# Editing a nanobody against 5-hydroxyisourate hydrolase

The target, 5-hydroxyisourate hydrolase from Pseudomonadota: MSGSGRLTTHVLDTTHGRPGAGIAVTLYRIDGERRERLTQTRTNADGRCDAPLLAGADLTPGVYELVFEAGDYFRASGLEIVEPAFLDVVPIRFGVANADQHYHVPLLVSPYSYSTYRGS

The starting nanobody: QLQLVESGGGLVQPGGSLRLSCEASGFTDRIPLMGWYRQAPGKQRELVAFIDRSGNTDYADSVKGRFTISRDNAKNTVYLQMNSLRPEDTAIYYCAAIGVRKYRVHIYWGKGTPVTVSS

Structure prediction before any mutation:
């Protein structure tokens, strides 16, 4: 059934070794040169979104991009950030081939580096 | 069972060197990110260095040029070579491993190894 998949994220603040709580996250669909905003939210206290970013029929095969407002998060945490921030807005572009699967796209982030990984 | 076992801490004079190591065991997946944090008395825990499986590194500004992180992916072991040690490097050093399991990011901590830099 095409409605069984979901898209989720989880942010870890590697600078402090804790969840990236309250970080703004925007999801886009990419279609050629077009970039359509699908949803915009913030992570909760555990660094996750309270609901999947997409679920069911809303998740379709294609190219997506998550955009994290990391600079705003670290400024609010009280770090002194030299401007312009080296990592201010962090995009992760990824593909969904099988919309029946759970796509989990985590962000491990500090002011100077970021990573995403696939795991089970 | 998942374990991170640190070694190599101790007492050293200013200007000296120590090499910390941390072996991860019981992990069934490849560990994407390993590294070190430290906590001095009365201070918040802070990142010291991280290294991914490809060898890309991230260092705290306070240790750049003095500390070098490396890893052995086959042994799931991470090393921290600490040179030109200063009294302000005194802390408990914690190994950390970061993984994604069951659709969550997890950070796993070692028990810590104390490092004291004093004359």
């Amino acid at each position: 059934m095409s409605g069984s998949g979901r898209l989720t994220t989880h942010v870890l603040d590697t600078t402090h070794g804790r969840p990236g709580a309250g970080i703004a996250v925007t999801l886009y669909r990419i279609d050629g040169e077009r970039r359509e905003r699908l949803t915009q939210t913030r992570t909760n206290a555990d660094g996750r979104c309270d609901a999947p970013l997409l679920a069911g029929a809303d998740l379709t095969p294609g190219v997506y991009e998550l955009v994290f407002e990391a600079g705003d998060y670290f400024r609010a945490s009280g770090l002194e950030i030299v401007e312009p921030a080296f990592l201010d807005v962090v995009p992760i572009r990824f593909g969904v081939a099988n919309a029946d699967q759970h796509y989990h796209v985590p962000l491990l982030v500090s002011p100077y580096s970021y990573s995403t990984y696939r795991g089970s | 069972q998942l374990q991170l076992v640190e070694s190599g801490g101790g007492l050293v004079q200013p200007g000296g060197s120590l090499r910390l190591s941390c072996e991860a065991s019981g992990f069934t997946d490849r560990i994407p990110l390993m590294g070190w944090y430290r906590q001095a008395p009365g201070k918040q825990r802070e990142l010291v260095a991280f290294i991914d499986r490809s060898g890309n590194t991230d260092y705290a500004d306070s240790v750049k040029g003095r500390f070098t992180i490396s890893r052995d992916n086959a042994k799931n072991t991470v090393y921290l070579q600490m040179n030109s040690l200063r009294p302000e490097d005194t802390a408990i050093y914690y190994c950390a491993a970061i993984g994604v399991r069951k659709y969550r990011v997890h950070i796993y901590w070692g028990k810590g190894t104390p490092v004291t830099v004093s004359s």

On the target, the site includes strands bearing hydrophobic Leu12 and Leu108, histidines 10, 102 and 104, and serines 110, 113 and 115. Loops add Thr14 to Gly17, Arg48, Pro106, Tyr112 and the tail from Tyr117 to Ser120. Both chains are numbered sequentially, without an antibody numbering scheme.

Every structure and every verdict on binding here comes from computation, not experiment. Each mutant edits the binder and is compared with the reference, the best design so far.

## 1. What comes of changing proline 32 to isoleucine and valine 105 to glutamine?

Result: The mutant scores far below the reference and is dropped. In the starting binder, CDR1's Pro32 rests on target Tyr117, and CDR3's Val105 on target His10, Leu12 and Leu108. Polar glutamine may suit those leucines poorly, but the mutant has no reliable placement, and neither edit can be blamed alone.

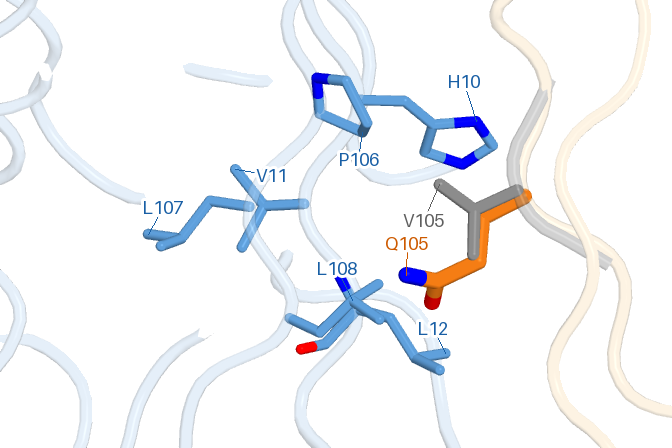
Valine 105 to glutamine, overlaid on the earlier pose near target His10, Leu12 and Leu108, with the old side chain gray, the new orange and the target blue. Here and below, any dashes link polar atoms that lie close in one sampled model; only those that persist from model to model count as bonds in the text.

## 2. How about proline 32 to leucine with leucine 33 to histidine?

Result: This pair scores far below the reference, which stands. Before the edits, Pro32 lies against target Tyr117, while Leu33 only grazes target Leu108 and Tyr117. The mutant's complex is too uncertain for contacts to explain the drop.

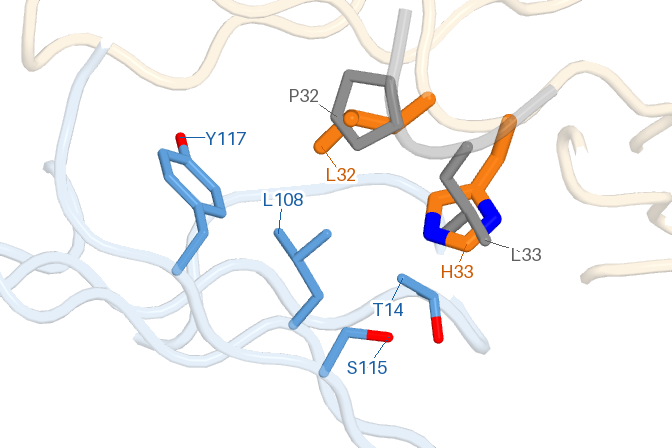
Proline 32 to leucine and leucine 33 to histidine, near target Leu108 and Tyr117.

## 3. What does aspartate 58 to glutamate do?

Result: The mutant scores above the reference and replaces it. Both acids at this CDR2 position hydrogen-bond to target Ser110 and Ser113, although glutamate no longer packs against the latter. Its extra methylene may allow better bond geometry.

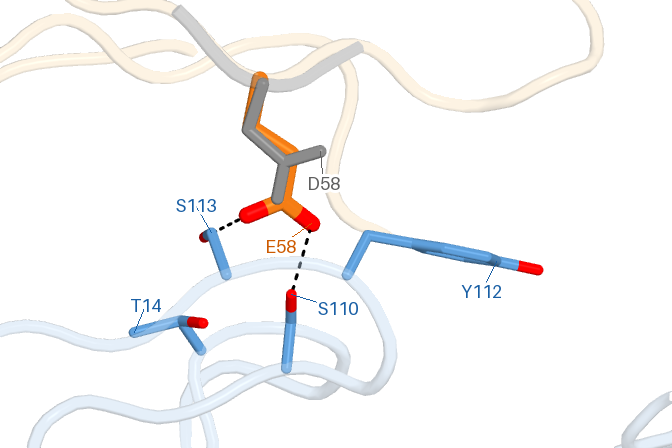
Aspartate 58 to glutamate, beside target Ser110 and Ser113.

## 4. How does proline 32 to leucine fare alone?

Result: It scores below the reference, so proline stays. Leucine still meets target Tyr117, but CDR3's contacts shift: Val105 replaces Val100 against target Pro106, and Arg104 stops packing against target Arg48. A branched side chain may fit awkwardly here. The milder drop suggests that His33 contributed in mutant 2, though the references differ.

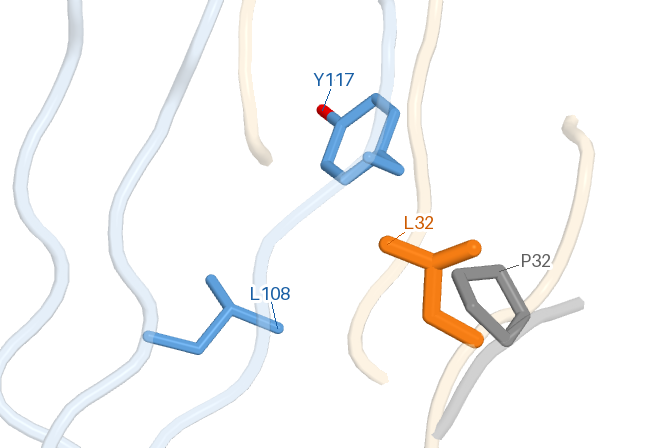
Proline 32 to leucine, with target Leu108 and Tyr117.

## 5. What happens on changing tyrosine 103 to arginine?

Result: The score falls far below the reference, and the edit is discarded. Tyr103 in CDR3 lies against target His102 and His104, whereas the mutant cannot be placed with confidence. A flexible cation may be a poor substitute for a ring against these histidines.

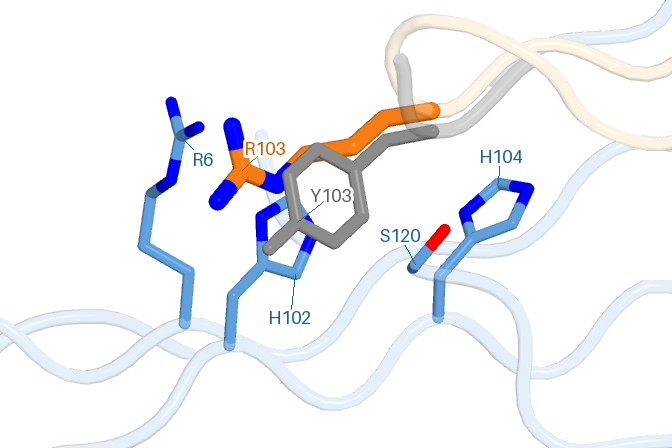
Tyrosine 103 to arginine, near target Arg6, His102 and His104.

## 6. And tyrosine 103 to glutamine?

Result: Glutamine scores below the reference and is not kept. It touches both target histidines, and hydrogen bonds appear from its backbone to target His104 and from binder Asp29 to target Ser120. The drop despite these gains suggests that tyrosine's broad aromatic face matters.

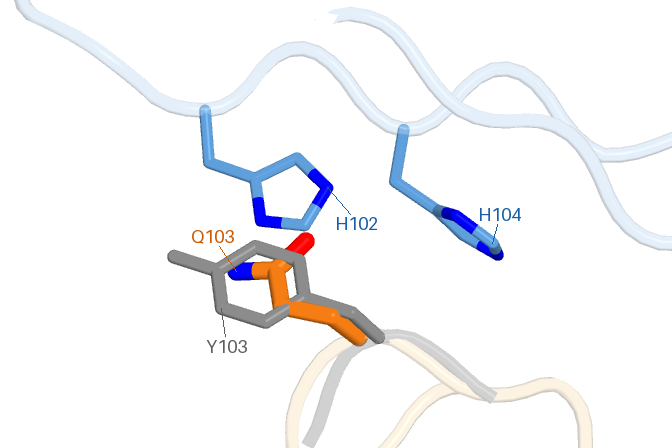
Tyrosine 103 to glutamine, beside target His102 and His104.

## 7. Where does arginine 104 to glutamate land?

Result: It scores below the reference, so arginine remains. The edit turns a like-charge pairing between CDR3 and target Arg48 into a salt bridge, and binder Val105 gains contact with target Pro106. These apparently favorable changes do not explain the outcome.

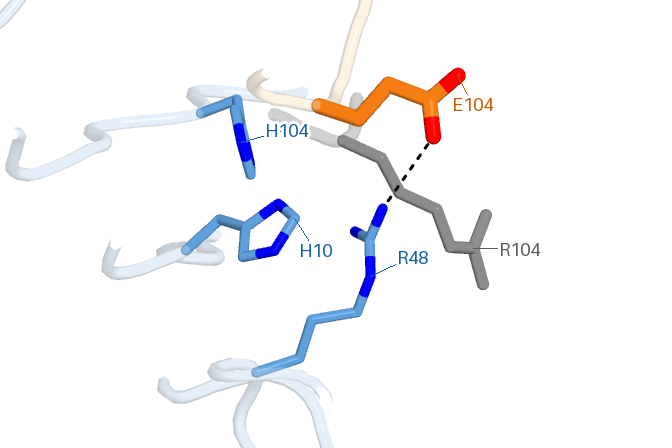
Arginine 104 to glutamate, with target His10, Arg48 and His104.

## 8. What is the effect of isoleucine 107 to histidine?

Result: Scoring far below the reference, this mutant is set aside. Ile107 in CDR3 touches target Leu12 and Gly17, while histidine keeps only the glycine contact. Lost hydrophobic packing is a plausible cause.

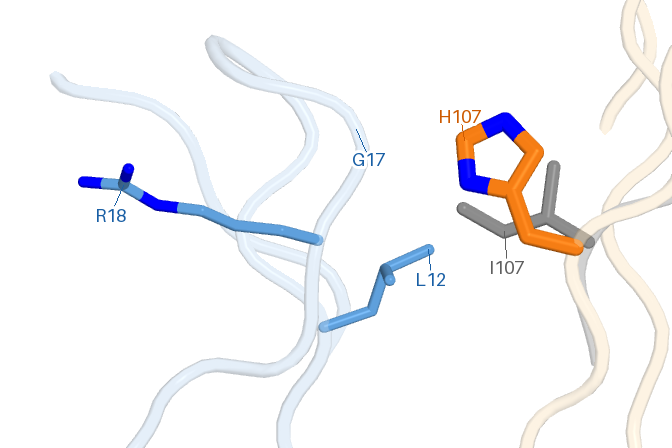
Isoleucine 107 to histidine, near target Leu12, Gly17 and Arg18.

## 9. How does valine 100 to aspartate compare?

Result: It scores above the reference and is carried forward. Val100 in CDR3 touches target Pro106 and Tyr117, hydrogen-bonding to the tyrosine through its backbone. Aspartate stays against Tyr117 and bonds through its side chain, suggesting that a small polar group suits the target's tail. Binder Val105 picks up target Pro106, and binder Tyr103 reaches target Gly119.

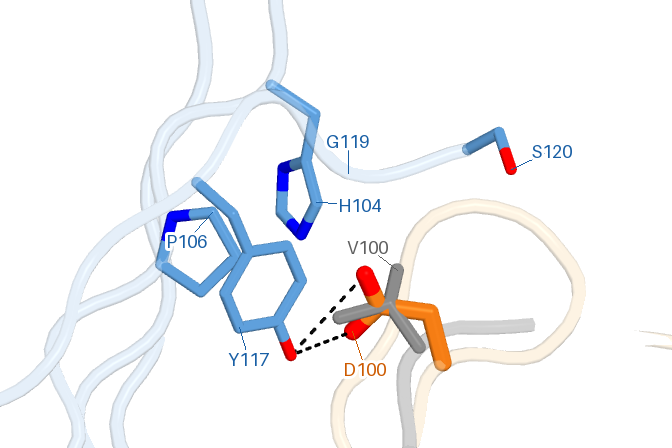
Valine 100 to aspartate, among target Pro106, Tyr117, Gly119 and Ser120.

## 10. What about proline 32 to methionine?

Result: Methionine scores above the reference and is adopted. Contact with target Tyr117 persists, and binder Arg30 gains a hydrogen bond to the backbone of target Arg118. Binder Asp100 moves its hydrogen bond from target Tyr117 to Ser120 and meets Gly119. Unbranched methionine may accommodate the tail in a way leucine cannot.

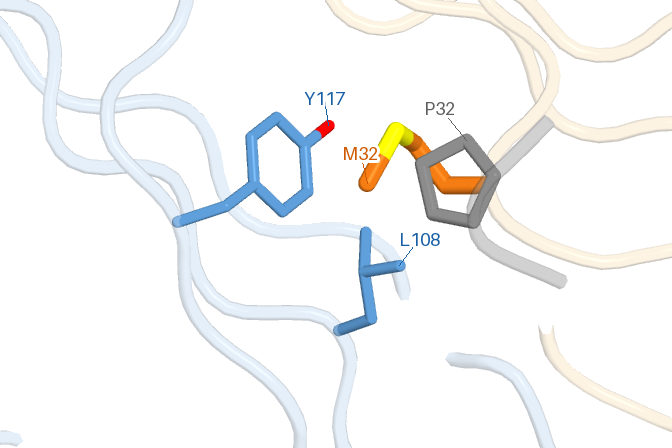
Proline 32 to methionine, beside target Leu108 and Tyr117.

## 11. What follows from aspartate 100 to tyrosine?

Result: The mutant scores far below the reference, so aspartate stays. Tyrosine keeps contact with target Tyr117 and Gly119 and adds His104, but forfeits the hydrogen bonds to Ser120. Binder Arg30, Lys102 and Tyr103 also lose hydrogen bonds, perhaps because the ring crowds this region.

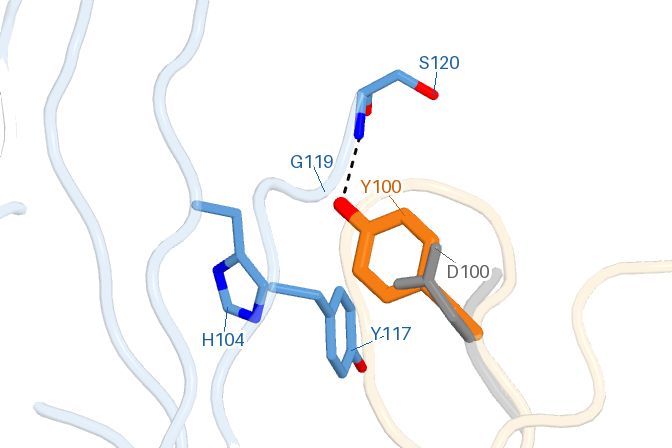
Aspartate 100 to tyrosine, among target His104, Tyr117, Gly119 and Ser120.

## 12. How do arginine 30 to leucine and leucine 33 to aspartate fare?

Result: Together they score far below the reference, and neither is kept. Position 30 loses its bond to the backbone of target Arg118, and position 33, previously packed against target Leu108, now only brushes it and Ser115. Binder Glu58 loses its bond to target Ser113, while binder Asp100 trades target Ser120 for Tyr117 as a bonding partner. Either CDR1 edit could be responsible.

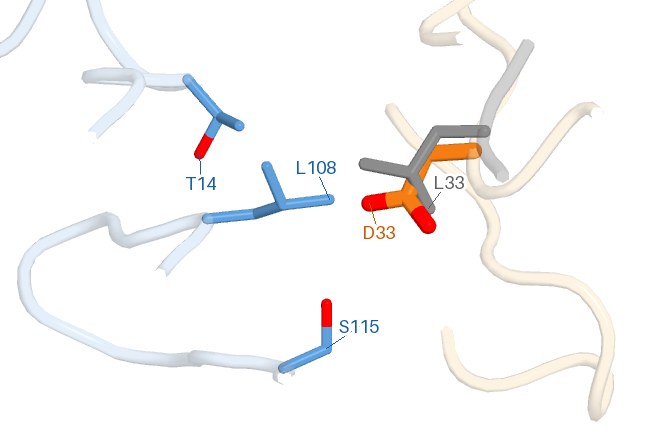
Leucine 33 to aspartate, near target Thr14, Leu108 and Ser115.

## 13. What of isoleucine 98 to valine with lysine 102 to aspartate?

Result: The pair scores above the reference, and both CDR3 edits are retained. Valine preserves isoleucine's contacts with target Leu12 and Leu108. Asp102 loses lysine's backbone hydrogen bond to target Ser120 and scarcely reaches that residue. The contacts do not account for the gain, and neither edit can be credited alone.

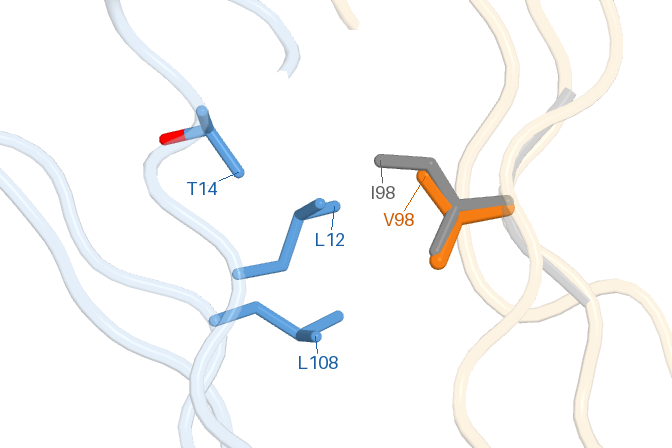
Isoleucine 98 to valine, with target Leu12, Thr14 and Leu108.

## 14. What does valine 105 to threonine do?

Result: Threonine scores below the reference and is rejected. It keeps valine's contacts with target His10 and Leu12 and adds a hydrogen bond to His104, but loses Pro106 and Leu108. Although other contacts shift too, the similar size of the two residues points to polarity as the likely cost.

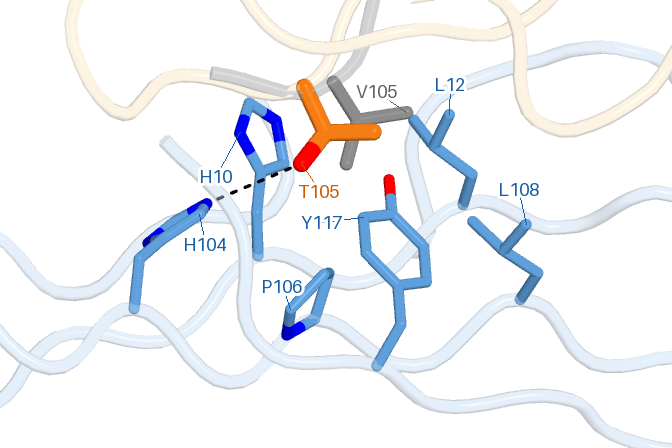
Valine 105 to threonine, among target His10, Leu12, His104, Pro106 and Leu108.

## 15. And valine 105 to leucine?

Result: This mutant scores below the reference, leaving valine in place. Leucine retains target His10, Pro106 and Leu108 but loses Leu12. Binder Leu33 and Val98 also come away from target Leu108, and binder Asp100 loses a bond to target Ser120. The extra bulk probably disturbs neighboring packing.

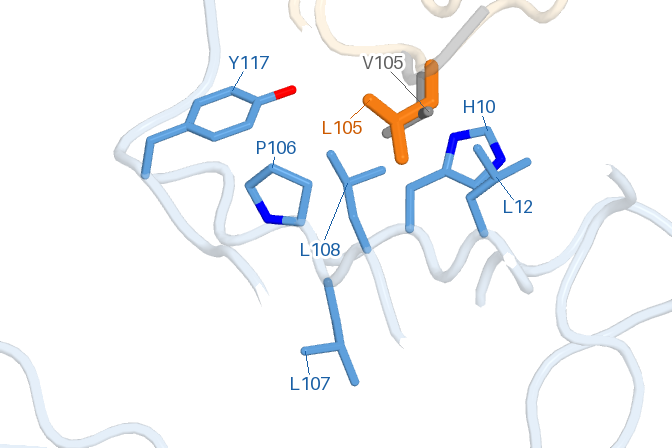
Valine 105 to leucine, among target His10, Leu12, Pro106 and Leu108.

## 16. How does glutamate 58 to isoleucine fare?

Result: It scores far below the reference, so glutamate remains. Isoleucine touches target Ser113, but its hydrocarbon side chain cannot make glutamate's hydrogen bonds to Ser110 and Ser113, which likely explains much of the drop. Bonds from binder Arg30 and Asp100 to the target's tail are also lost.

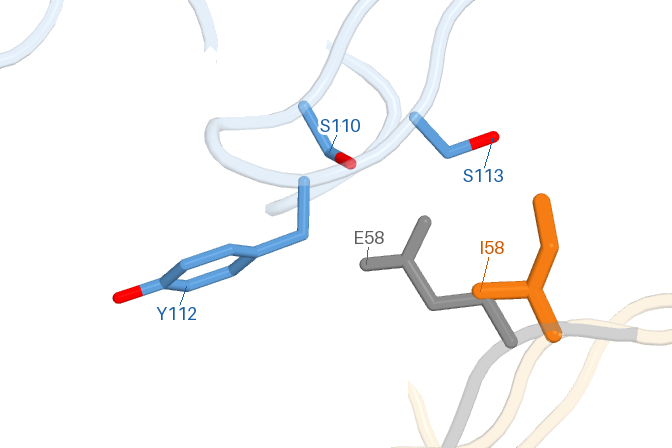
Glutamate 58 to isoleucine, beside target Ser110, Tyr112 and Ser113.

## What this target wants from a binder

The best design is mutant 13, which scores far above the start and has a confidently predicted interface. It carries Met32, Glu58, Val98, Asp100 and Asp102.

Its sequence: QLQLVESGGGLVQPGGSLRLSCEASGFTDRIMLMGWYRQAPGKQRELVAFIDRSGNTEYADSVKGRFTISRDNAKNTVYLQMNSLRPEDTAIYYCAAVGDRDYRVHIYWGKGTPVTVSS

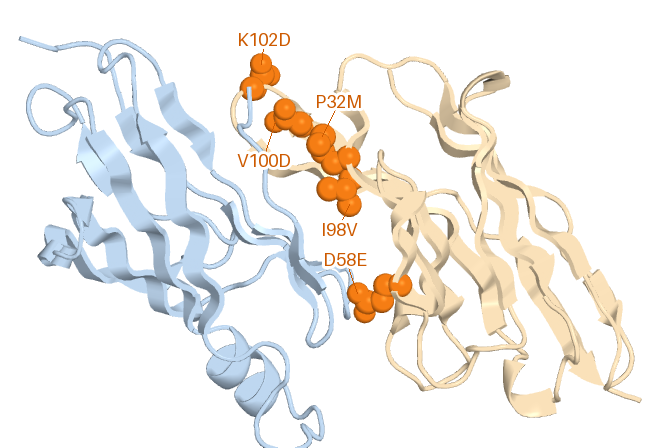
The whole final complex, with the target pale blue, the binder pale orange and side chains that differ from the start as orange spheres.

The predictions favor hydrophobic side chains at binder positions 33, 98, 105 and 107, around target Leu12 and Leu108. Size counts as well: at 105, valine outscores both polar threonine and larger leucine. In the binder's framework, Tyr37, Leu47 and Trp109 meet the target's Thr14 to Gly17 loop, though no mutant tests them.

Around that patch, the predictions favor glutamate at binder position 58 for the target's serines, aspartate at 100 for its tail, flexible methionine at 32 for its Tyr117, and aromatic tyrosine at 103 for its histidines. Support for binder Arg30, Leu33, Val98 and Asp102 is less direct, because those positions change only in paired edits.

The predictions disfavor isoleucine at 58, leucine at 32, a bulky ring at 100, histidine at 107, and arginine or glutamine at 103. They also prefer arginine to glutamate at 104, so a modelled salt bridge alone is no reason to keep an edit.